# Nanobody design against a Prevotellaceae thioredoxin domain-containing protein

Target, a thioredoxin domain-containing protein from Prevotellaceae (possibly one domain of it): MAKSPYFDETEKERIGFKLKLARKNLPGTQATNISFMQEDGKPHQLSDYRGKKVILYFYDPDCENCHKISAWLDKQTIPAGFSLLRIVADNRLSTIYGLKAMPTIYLLDKENKVILKDCTPEQLMEALRGNENRK

Starting binder, a nanobody of 120 residues: EVQLVESGGGLVQPGGSLRLSCTTSTSSVIFPTMGWYRQAPGKQRELVASIALDGTTNYADSMKGRFTISRDNARNTVFLEMNNLTTEDTAVYYCNAIRNGFRGPLKEYWGQGTQVTVSS

Folding the sequences together gives this model.
Amino acid sequence: MAKSPYFDETEKERIGFKLKLARKNLPGTQATNISFMQEDGKPHQLSDYRGKKVILYFYDPDCENCHKISAWLDKQTIPAGFSLLRIVADNRLSTIYGLKAMPTIYLLDKENKVILKDCTPEQLMEALRGNENRK
Amino acid sequence: EVQLVESGGGLVQPGGSLRLSCTTSTSSVIFPTMGWYRQAPGKQRELVASIALDGTTNYADSMKGRFTISRDNARNTVFLEMNNLTTEDTAVYYCNAIRNGFRGPLKEYWGQGTQVTVSS
């Protein structure tokens, strides 16, 4: 099969889009501001949560792994210096944050710069304990 | 898990009114479309009304002027005000909600239904 210029250009566009998502919200950079709903039924902005470190927990309410991680998070004591934000993921947020799978966890500093991208529960726990060990 | 729970059904005389409510298990999920369907004995389930997040409504032709759909976006609640009821309105009424999925098709949810009976 001869490859056409249009076929090659479409593949370049898909690869470019995936690379753009992968480069979004890298550690050390400012996290993209987003709007989301919380259980108070009101829209919130990520930028409203500056002043504390932020745990961004993206999940899908119908996802079994999400149910397990949500239950695990419910058992954790969140230190006073952290905010835990539970955000229902959809196609919009998937694009903005480069979400590849559910659930996805980010850790942000108090200026909303990314500390951990796509971190595991174990990495999150270590970061929470690390906060207790710092002066 | 998303759950829808209807209430407000019951027995009413012809010419009467009822207001149905449907609550959802979460305020943090965005539902672009919510609505009401009904199923009378021996008939197929049919649309009664739907309402978009921006308040845009759609009514089945037979409901014109008698039924009003509304929603409270902060509480993810949808309502159906039914006026001037007739025996032909006797049915189980189902709440419906639709959300965007994660990297997949739209997700659709149904309540268990609430019985509305119009009888003298």
């Amino acid at each position: 099969m001869a490859k056409s210029p249009y076929f090659d250009e479409t593949e370049k566009e898909r690869i470019g889009f995936k690379l753009k998502l992968a480069r979004k919200n890298l550690p050390g950079t400012q996290a993209t501001n987003i709007s989301f709903m919380q259980e108070d039924g009101k829209p919130h902005q990520l930028s409203d949560y500056r002043g504390k470190k932020v745990i961004l927990y993206f999940y899908d309410p119908d996802c079994e792994n999400c149910h397990k991680i949500s239950a695990w998070l419910d058992k954790q004591t969140i230190p006073a210096g952290f905010s835990l934000l539970r955000i229902v993921a959809d196609n919009r947020l998937s694009t903005i944050y480069g979400l590849k799978a559910m659930p996805t966890i980010y850790l942000l500093d108090k200026e909303n710069k990314v500390i951990l991208k796509d971190c595991t529960p174990e990495q999150l726990m270590e970061a929470l304990r690390g906060n207790e060990n710092r002066k | 898990e998303v759950q829808l729970v209807e209430s407000g059904g019951g027995l009413v005389q012809p010419g009467g009114s009822l207001r149905l409510s449907c609550t959802t298990s979460t305020s943090s999920v965005i539902f672009p479309t919510m609505g009401w369907y009904r199923q009378a004995p021996g008939k197929q389930r049919e649309l009664v009304a739907s309402i978009a997040l921006d308040g845009t409504t759609n009514y089945a032709d037979s409901m014109k002027g008698r039924f009003t759909i509304s929603r409270d976006n902060a509480r993810n609640t949808v309502f159906l005000e039914m006026n001037n009821l007739t025996t032909e309105d006797t049915a189980v009424y189902y709440c419906n909600a639709i959300r965007n999925g994660f990297r997949g098709p739209l997700k659709e949810y149904w309540g268990q239904g609430t019985q509305v009976t119009v009888s003298s």

The site took in the target's stretch from Met37 to Gly41, an acidic loop of Asp60, Pro61 and Asp62, and a patch running from Val88 to Ser94 and Leu99 to Met102. The binder's CDR1 met the first of these, while CDR3 reached the other two. Numbering is sequential along each chain and follows no antibody scheme.

All structures and binding effects here were predicted, and none was measured. Each trial modified the current lead, initially the starting binder.

## The CDR3 tip and CDR1

Trial 1 combined Arg103Gly and Gly104Asp in CDR3. Arg103 had hydrogen-bonded to the target's Asn91 and Lys100, while Gly104 only grazed Asn91. Following these replacements, the binder was predicted to bind far less tightly than the current lead. No reliable pose emerged. The pair may have disturbed the loop's shape or brought unwelcome negative charge to an acidic site.

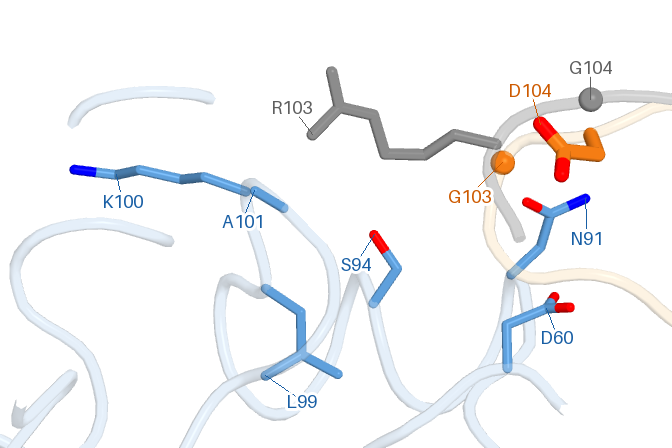
Arg103Gly and Gly104Asp overlaid on the earlier pose near target Asn91 and Lys100, with old side chains gray, new ones orange and target residues blue. Here and below, any dashes link polar atoms that lie close in one sampled model; the text goes by what most predictions agree on, which may be fewer bonds.

Trial 2 paired Ser28Gln with Arg103Asn. Ser28 had touched the target's Gln38 and hydrogen-bonded to Glu39, while Arg103 engaged Asn91 and Lys100. The pair likely made the modelled binder neither tighter nor looser. Gln28 reached hydrogen bonds with target Gln38, Tyr59 and the Arg86 backbone, but Asn103 made no lasting contact. Either gains and losses balanced, or Arg103 had contributed little.

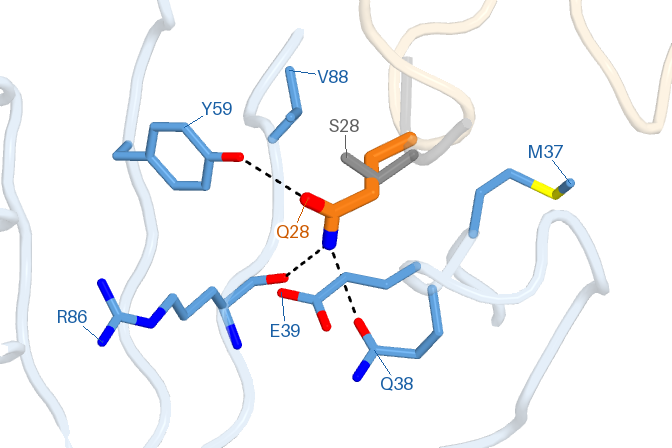
Ser28Gln beside target Gln38, Glu39, Tyr59 and Arg86.

Trial 3 introduced Phe102Tyr and Arg103Lys. Phe102 had nestled against the target's Ser94 and Leu99 through Met102, with Arg103 alongside at Lys100. This binder was a weaker predicted hit than the current lead. Its placement was uncertain. Since position 103 had accepted asparagine, the tyrosine hydroxyl in a partly nonpolar patch was the likelier problem, though it was not tested alone.

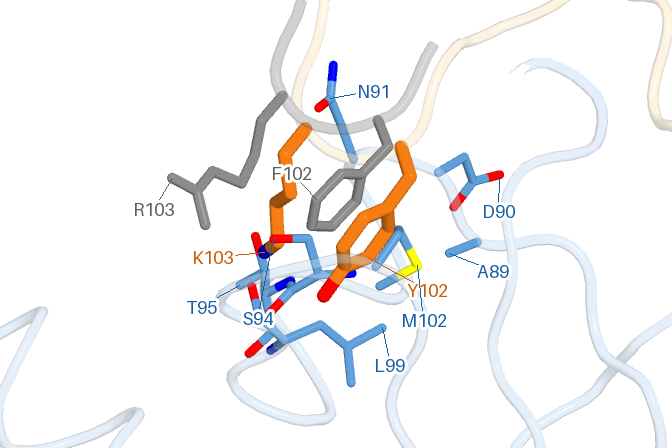
Phe102Tyr and Arg103Lys overlaid on the earlier pose near target Asn91, Ser94 and Leu99.

Trial 4 changed only the ring lying against target Leu99 and Met102, through Phe102His. Afterwards, the binder was expected to bind much less tightly. It had no convincing pose, perhaps because the smaller, more polar histidine could not replace phenylalanine's hydrophobic packing.

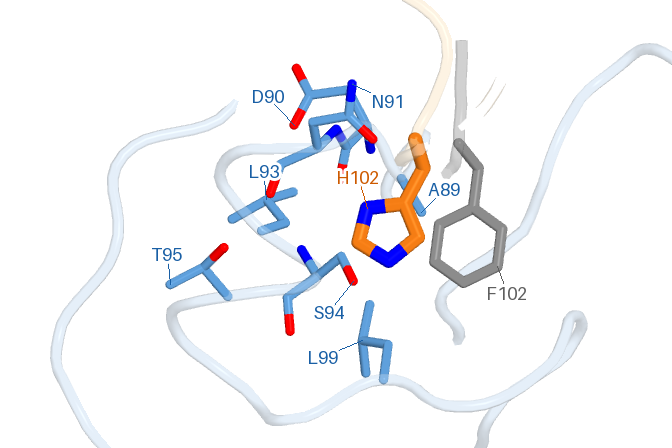
Phe102His overlaid on the earlier pose near target Ser94 and Leu99.

Trial 5 made Ile30Tyr in CDR1, where isoleucine had rested on the target's Met37. The replacement likely made the modelled binder looser than the current lead. The complex could not be placed with confidence. A long, polar-tipped ring may have fitted poorly where a compact aliphatic group had met methionine.

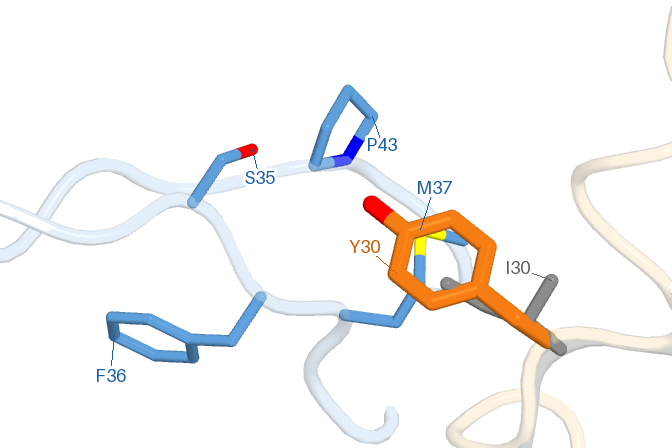
Ile30Tyr beside target Phe36 and Met37.

Trial 6 made Ser27Arg in CDR1. The serine had touched the target's Glu39 and hydrogen-bonded to it through its own backbone. The binder with Ser27Arg was a stronger predicted hit and became the current lead. Arginine kept those contacts and also lay against target Gly41. The added packing and a positive charge near Glu39 and Asp40 may both have helped, although no salt bridge appeared.

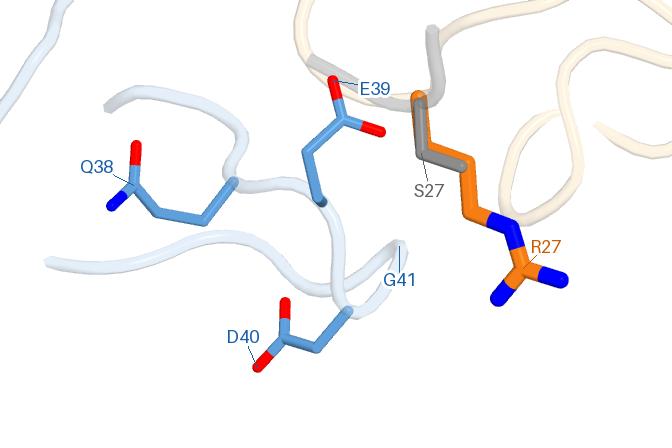
Ser27Arg beside target Glu39, Asp40 and Gly41.

## The acidic loop and the flanking patches

Trial 7 tried Phe102Trp. In this lead, Phe102 packed on the target's Leu99 through Met102 and made a backbone hydrogen bond to Ser94. Following the replacement, the binder was predicted to bind far less tightly. No dependable pose was found, suggesting that this version of the binder could not seat the larger ring.

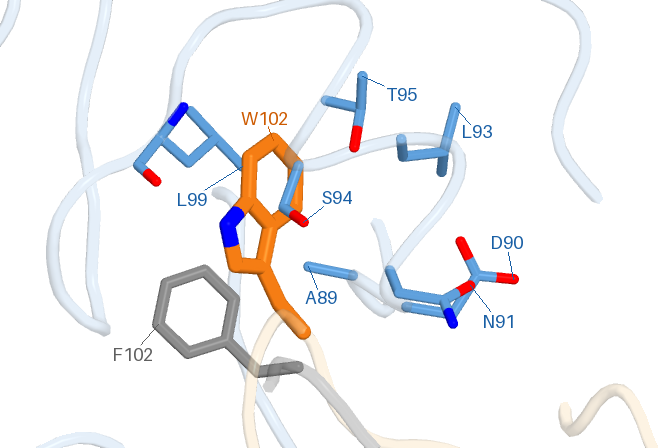
Phe102Trp overlaid on the earlier pose near target Ala89, Ser94 and Leu99.

Trial 8 made Arg99Ser in CDR3. The arginine had formed salt bridges with the target's Asp60 and Asp62 and leaned on Pro61. The replacement likely made the modelled binder much looser. Its pose was unresolved, plausibly because serine had neither the charge nor the reach to bridge the aspartates.

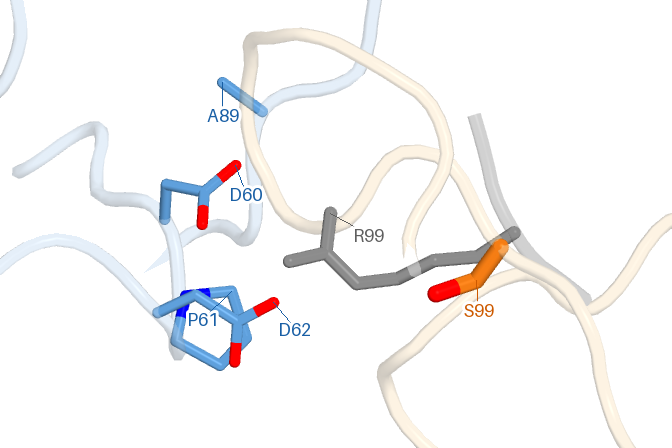
Arg99Ser overlaid on the earlier pose near target Asp60, Pro61 and Asp62.

Trial 9 combined Arg27Lys and Gly101Phe. Arg27 had contacted target Glu39 and Gly41, and Gly101 had shared a backbone-to-backbone hydrogen bond with target Asn91. This binder was a far weaker predicted hit. It lacked a trustworthy pose. Lysine preserved the charge at 27, so suspicion fell more on a bulky hydrophobic ring at 101, but the effects were not separated.

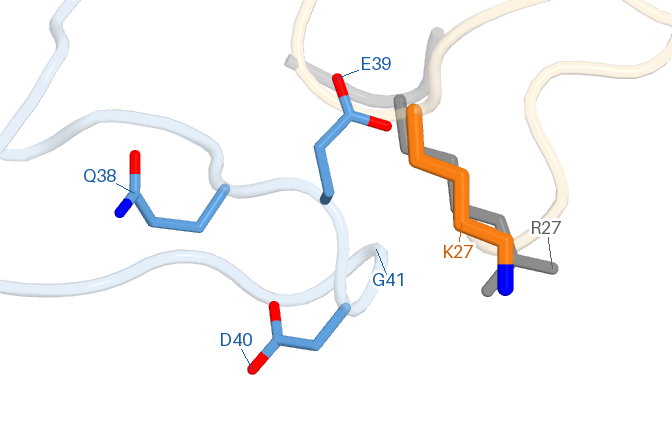
Arg27Lys overlaid on the earlier pose near target Glu39 and Gly41.

Trial 10 paired Arg27Tyr with Lys107Met. Arg27 had lain along target Glu39 and Gly41. Lys107, in CDR3, had formed a salt bridge with target Asp62 in the starting binder but only brushed it in this lead. Following the pair, the binder was expected to bind much less tightly. No clear pose remained. Losing two positive charges opposite an acidic surface was one possible cause.

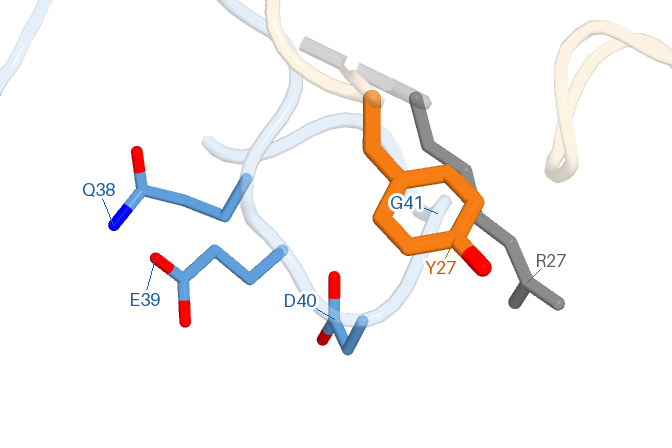
Arg27Tyr beside target Glu39, Asp40 and Gly41.

Trial 11 combined the reversion Arg27Ser with Pro105Ile. Arg27 had touched target Glu39 and Gly41, whereas Pro105 in CDR3 had no stable contact. The pair likely left the modelled binder neither tighter nor looser, and the lead was kept. Ser27 held Glu39 but lost Gly41, and Ile105 stayed clear of the target. The contacts did not explain why giving up arginine cost nothing here.

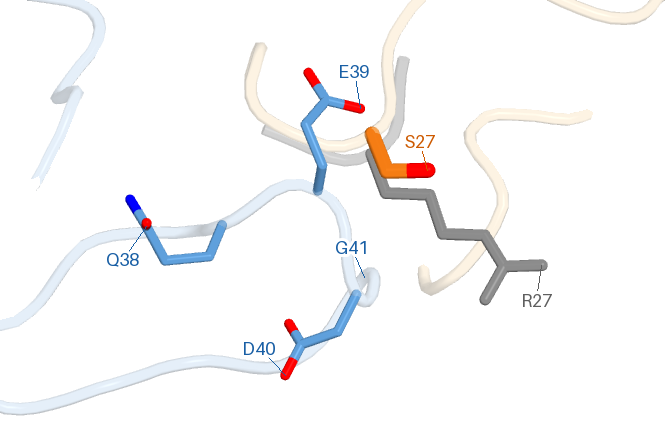
Arg27Ser beside target Glu39 and Gly41.

Trial 12 made Arg99Thr at the residue bridging target Asp60 and Asp62. The binder with Arg99Thr was a much weaker predicted hit. Its position on the target was uncertain. As with serine, a short hydroxyl side chain apparently could not stand in for the charged guanidinium group.

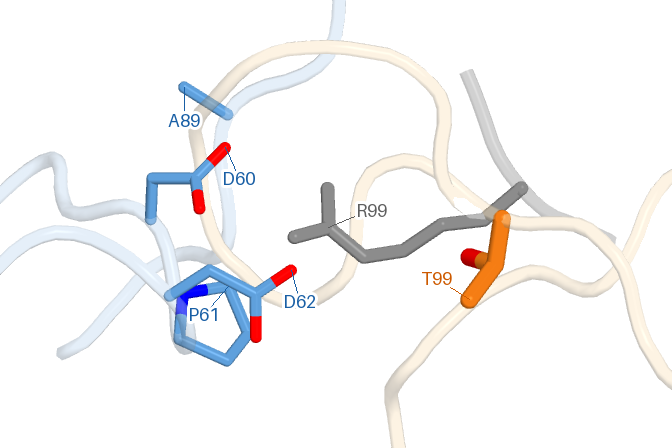
Arg99Thr overlaid on the earlier pose near target Asp60 and Asp62.

## The CDR loops around Asn91, Asp60 and Glu39

Trial 13 made Gly101Lys, at the binder residue whose backbone paired with that of target Asn91. Following the replacement, the binder was predicted to bind more tightly, and it became the current lead, carrying Arg27 and Lys101. The backbone bond survived, and binder Ser28 regained packing on target Gln38. The lysine side chain made no steady contact, so any benefit may have come from general attraction to the acidic site or from a less floppy loop.

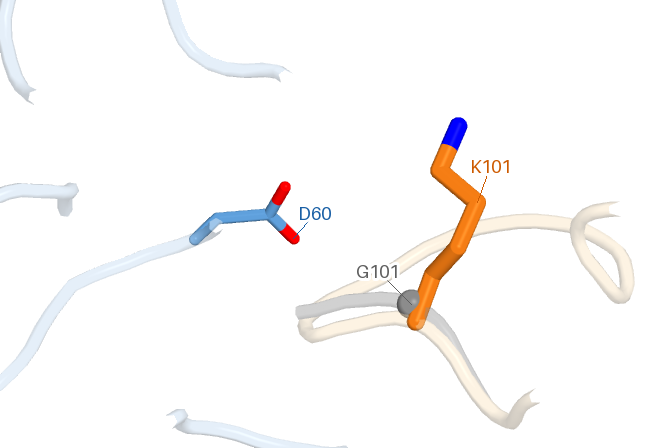
Gly101Lys near target Asp60.

Trial 14 tried Phe102Trp on this lead, where phenylalanine still touched target Ser94 and Leu99 through Met102. The replacement likely made the modelled binder looser. Tryptophan hydrogen-bonded to target Asp60 and reached Ala89 and Asp90, while binder Lys101 gained a salt bridge to Asp60. However, the ring left target Ser94 and Leu99, and binder Ser28 lost contacts with Gln38 and Glu39. Fitting the ring seemed to have shifted the binder at CDR1's expense.

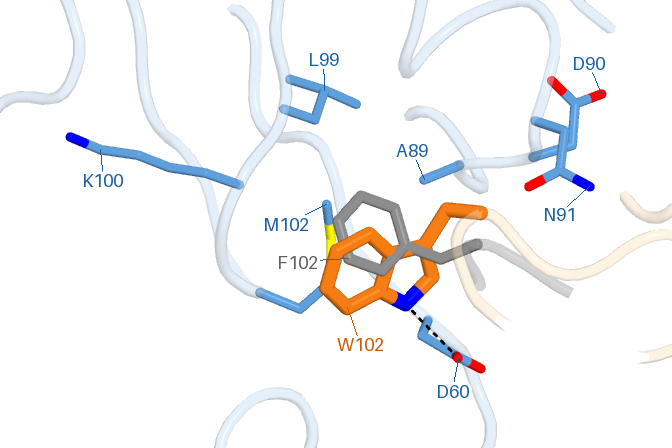
Phe102Trp among target Asp60, Ala89, Asp90 and Met102.

Trial 15 combined Arg27Leu and Arg99Val. The first arginine had touched target Glu39 and Gly41, and the second had bridged Asp60 and Asp62. This binder was a far weaker predicted hit. No credible pose was obtained. Given the earlier results at 99, losing those salt bridges could have been enough, leaving the effect of Leu27 unknown.

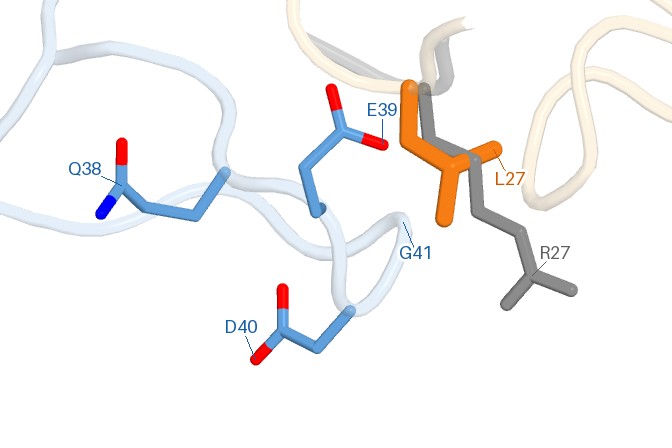
Arg27Leu overlaid on the earlier pose near target Glu39 and Gly41.

Trial 16 paired Arg27Asn with Arg103Met. Arg27 had contacted target Glu39 and Gly41, and Arg103 had hydrogen-bonded to the backbone of target Lys100. Following the pair, the binder was expected to bind about as tightly as the current lead, which was kept. Asn27 retained both contacts and added a hydrogen bond to the Glu39 backbone. Met103 only skimmed Lys100, and binder Ser28 lost contacts with Gln38 and Glu39. Neither arginine appeared indispensable.

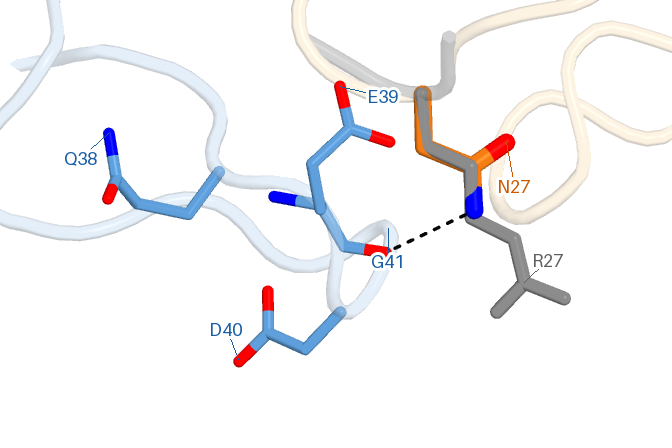
Arg27Asn beside target Glu39 and Gly41.

Trial 17 made Arg99Leu, replacing the side chain that spanned target Asp60, Pro61 and Asp62. It likely made the modelled binder far looser. The pose was again unreliable. Leucine offered bulk for packing on proline but nothing for the carboxylates, which pointed to charge pairing as this position's main role.

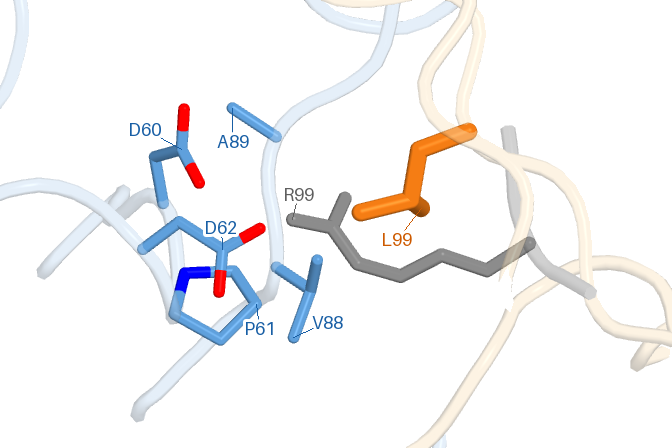
Arg99Leu overlaid on the earlier pose near target Asp60, Pro61 and Asp62.

Trial 18 combined Pro32Val in CDR1 with Phe102Trp. Pro32 had made no lasting target contact, while Phe102 packed on target Ser94 and Leu99 through Met102. This binder was a far stronger predicted hit and became the current lead. Trp102 kept all of that packing, added target Asp60, Ala89 and Asp90, and made a backbone hydrogen bond to Ser94. Binder Arg103 lost its bond to target Lys100, and Val32 stayed off the target.

Because tryptophan alone had hurt the same lead, Val32 made the difference in this pairing. Removing proline's constraint may have let the loops seat the ring while CDR1 stayed engaged. Pro32Val was never tested alone, so its independent effect remained unknown.

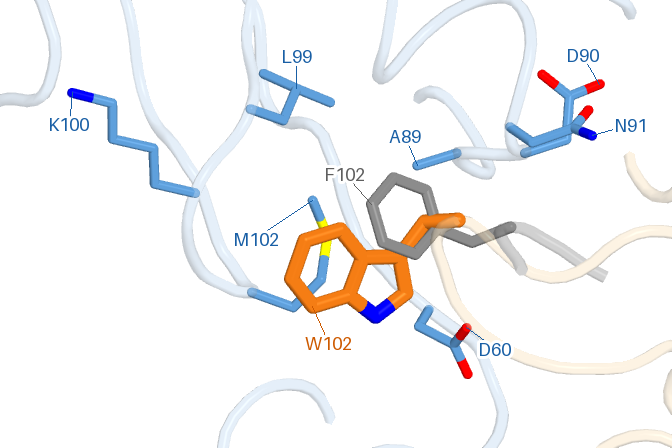
Phe102Trp among target Asp60, Ala89, Leu99 and Met102.

## The whole interface

The best design carried Ser27Arg, Pro32Val, Gly101Lys and Phe102Trp. It had a confidently modelled interface and was predicted to bind far more tightly than the starting binder.

Final binder: EVQLVESGGGLVQPGGSLRLSCTTSTRSVIFVTMGWYRQAPGKQRELVASIALDGTTNYADSMKGRFTISRDNARNTVFLEMNNLTTEDTAVYYCNAIRNKWRGPLKEYWGQGTQVTVSS

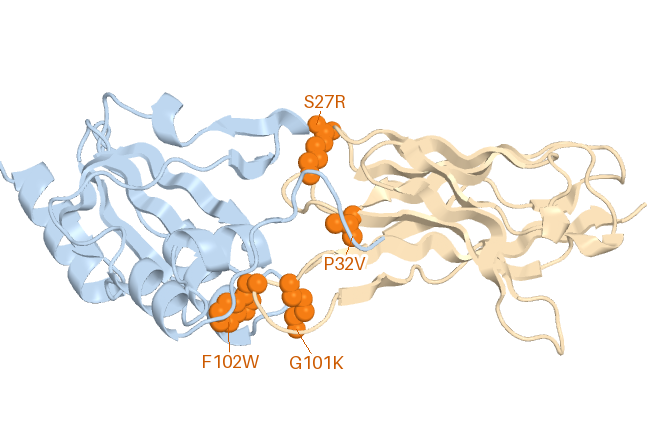
The final complex, with the target pale blue, the binder pale orange and side chains that differ from the start as orange spheres.

The predictions favored two CDR3 anchors. One was arginine at binder position 99, bridging target Asp60 and Asp62, with binder Tyr109 also bonding to Asp62. The other was a hydrophobic aromatic ring at binder position 102, against target Ser94 and Leu99 through Met102. Phenylalanine served there, and tryptophan was favored only together with Val32. Between the anchors, they favored lysine at 101, with its backbone paired to target Asn91.

In CDR1, the predictions favored hydrogen bonds from positions 26 to 28 to target Glu39, and compact nonpolar side chains, Val29 and Ile30, on target Val88 and Met37. Arginine helped at 27, although serine and asparagine held level in paired replacements. Position 103 also tolerated some variation.

The predictions argued against short or uncharged side chains at 99, histidine at 102 and tyrosine at 30. Tyr102, Phe101, Asp104 and the Tyr27 and Met107 pair were also disfavored, with less certain blame because none of these residues was introduced alone.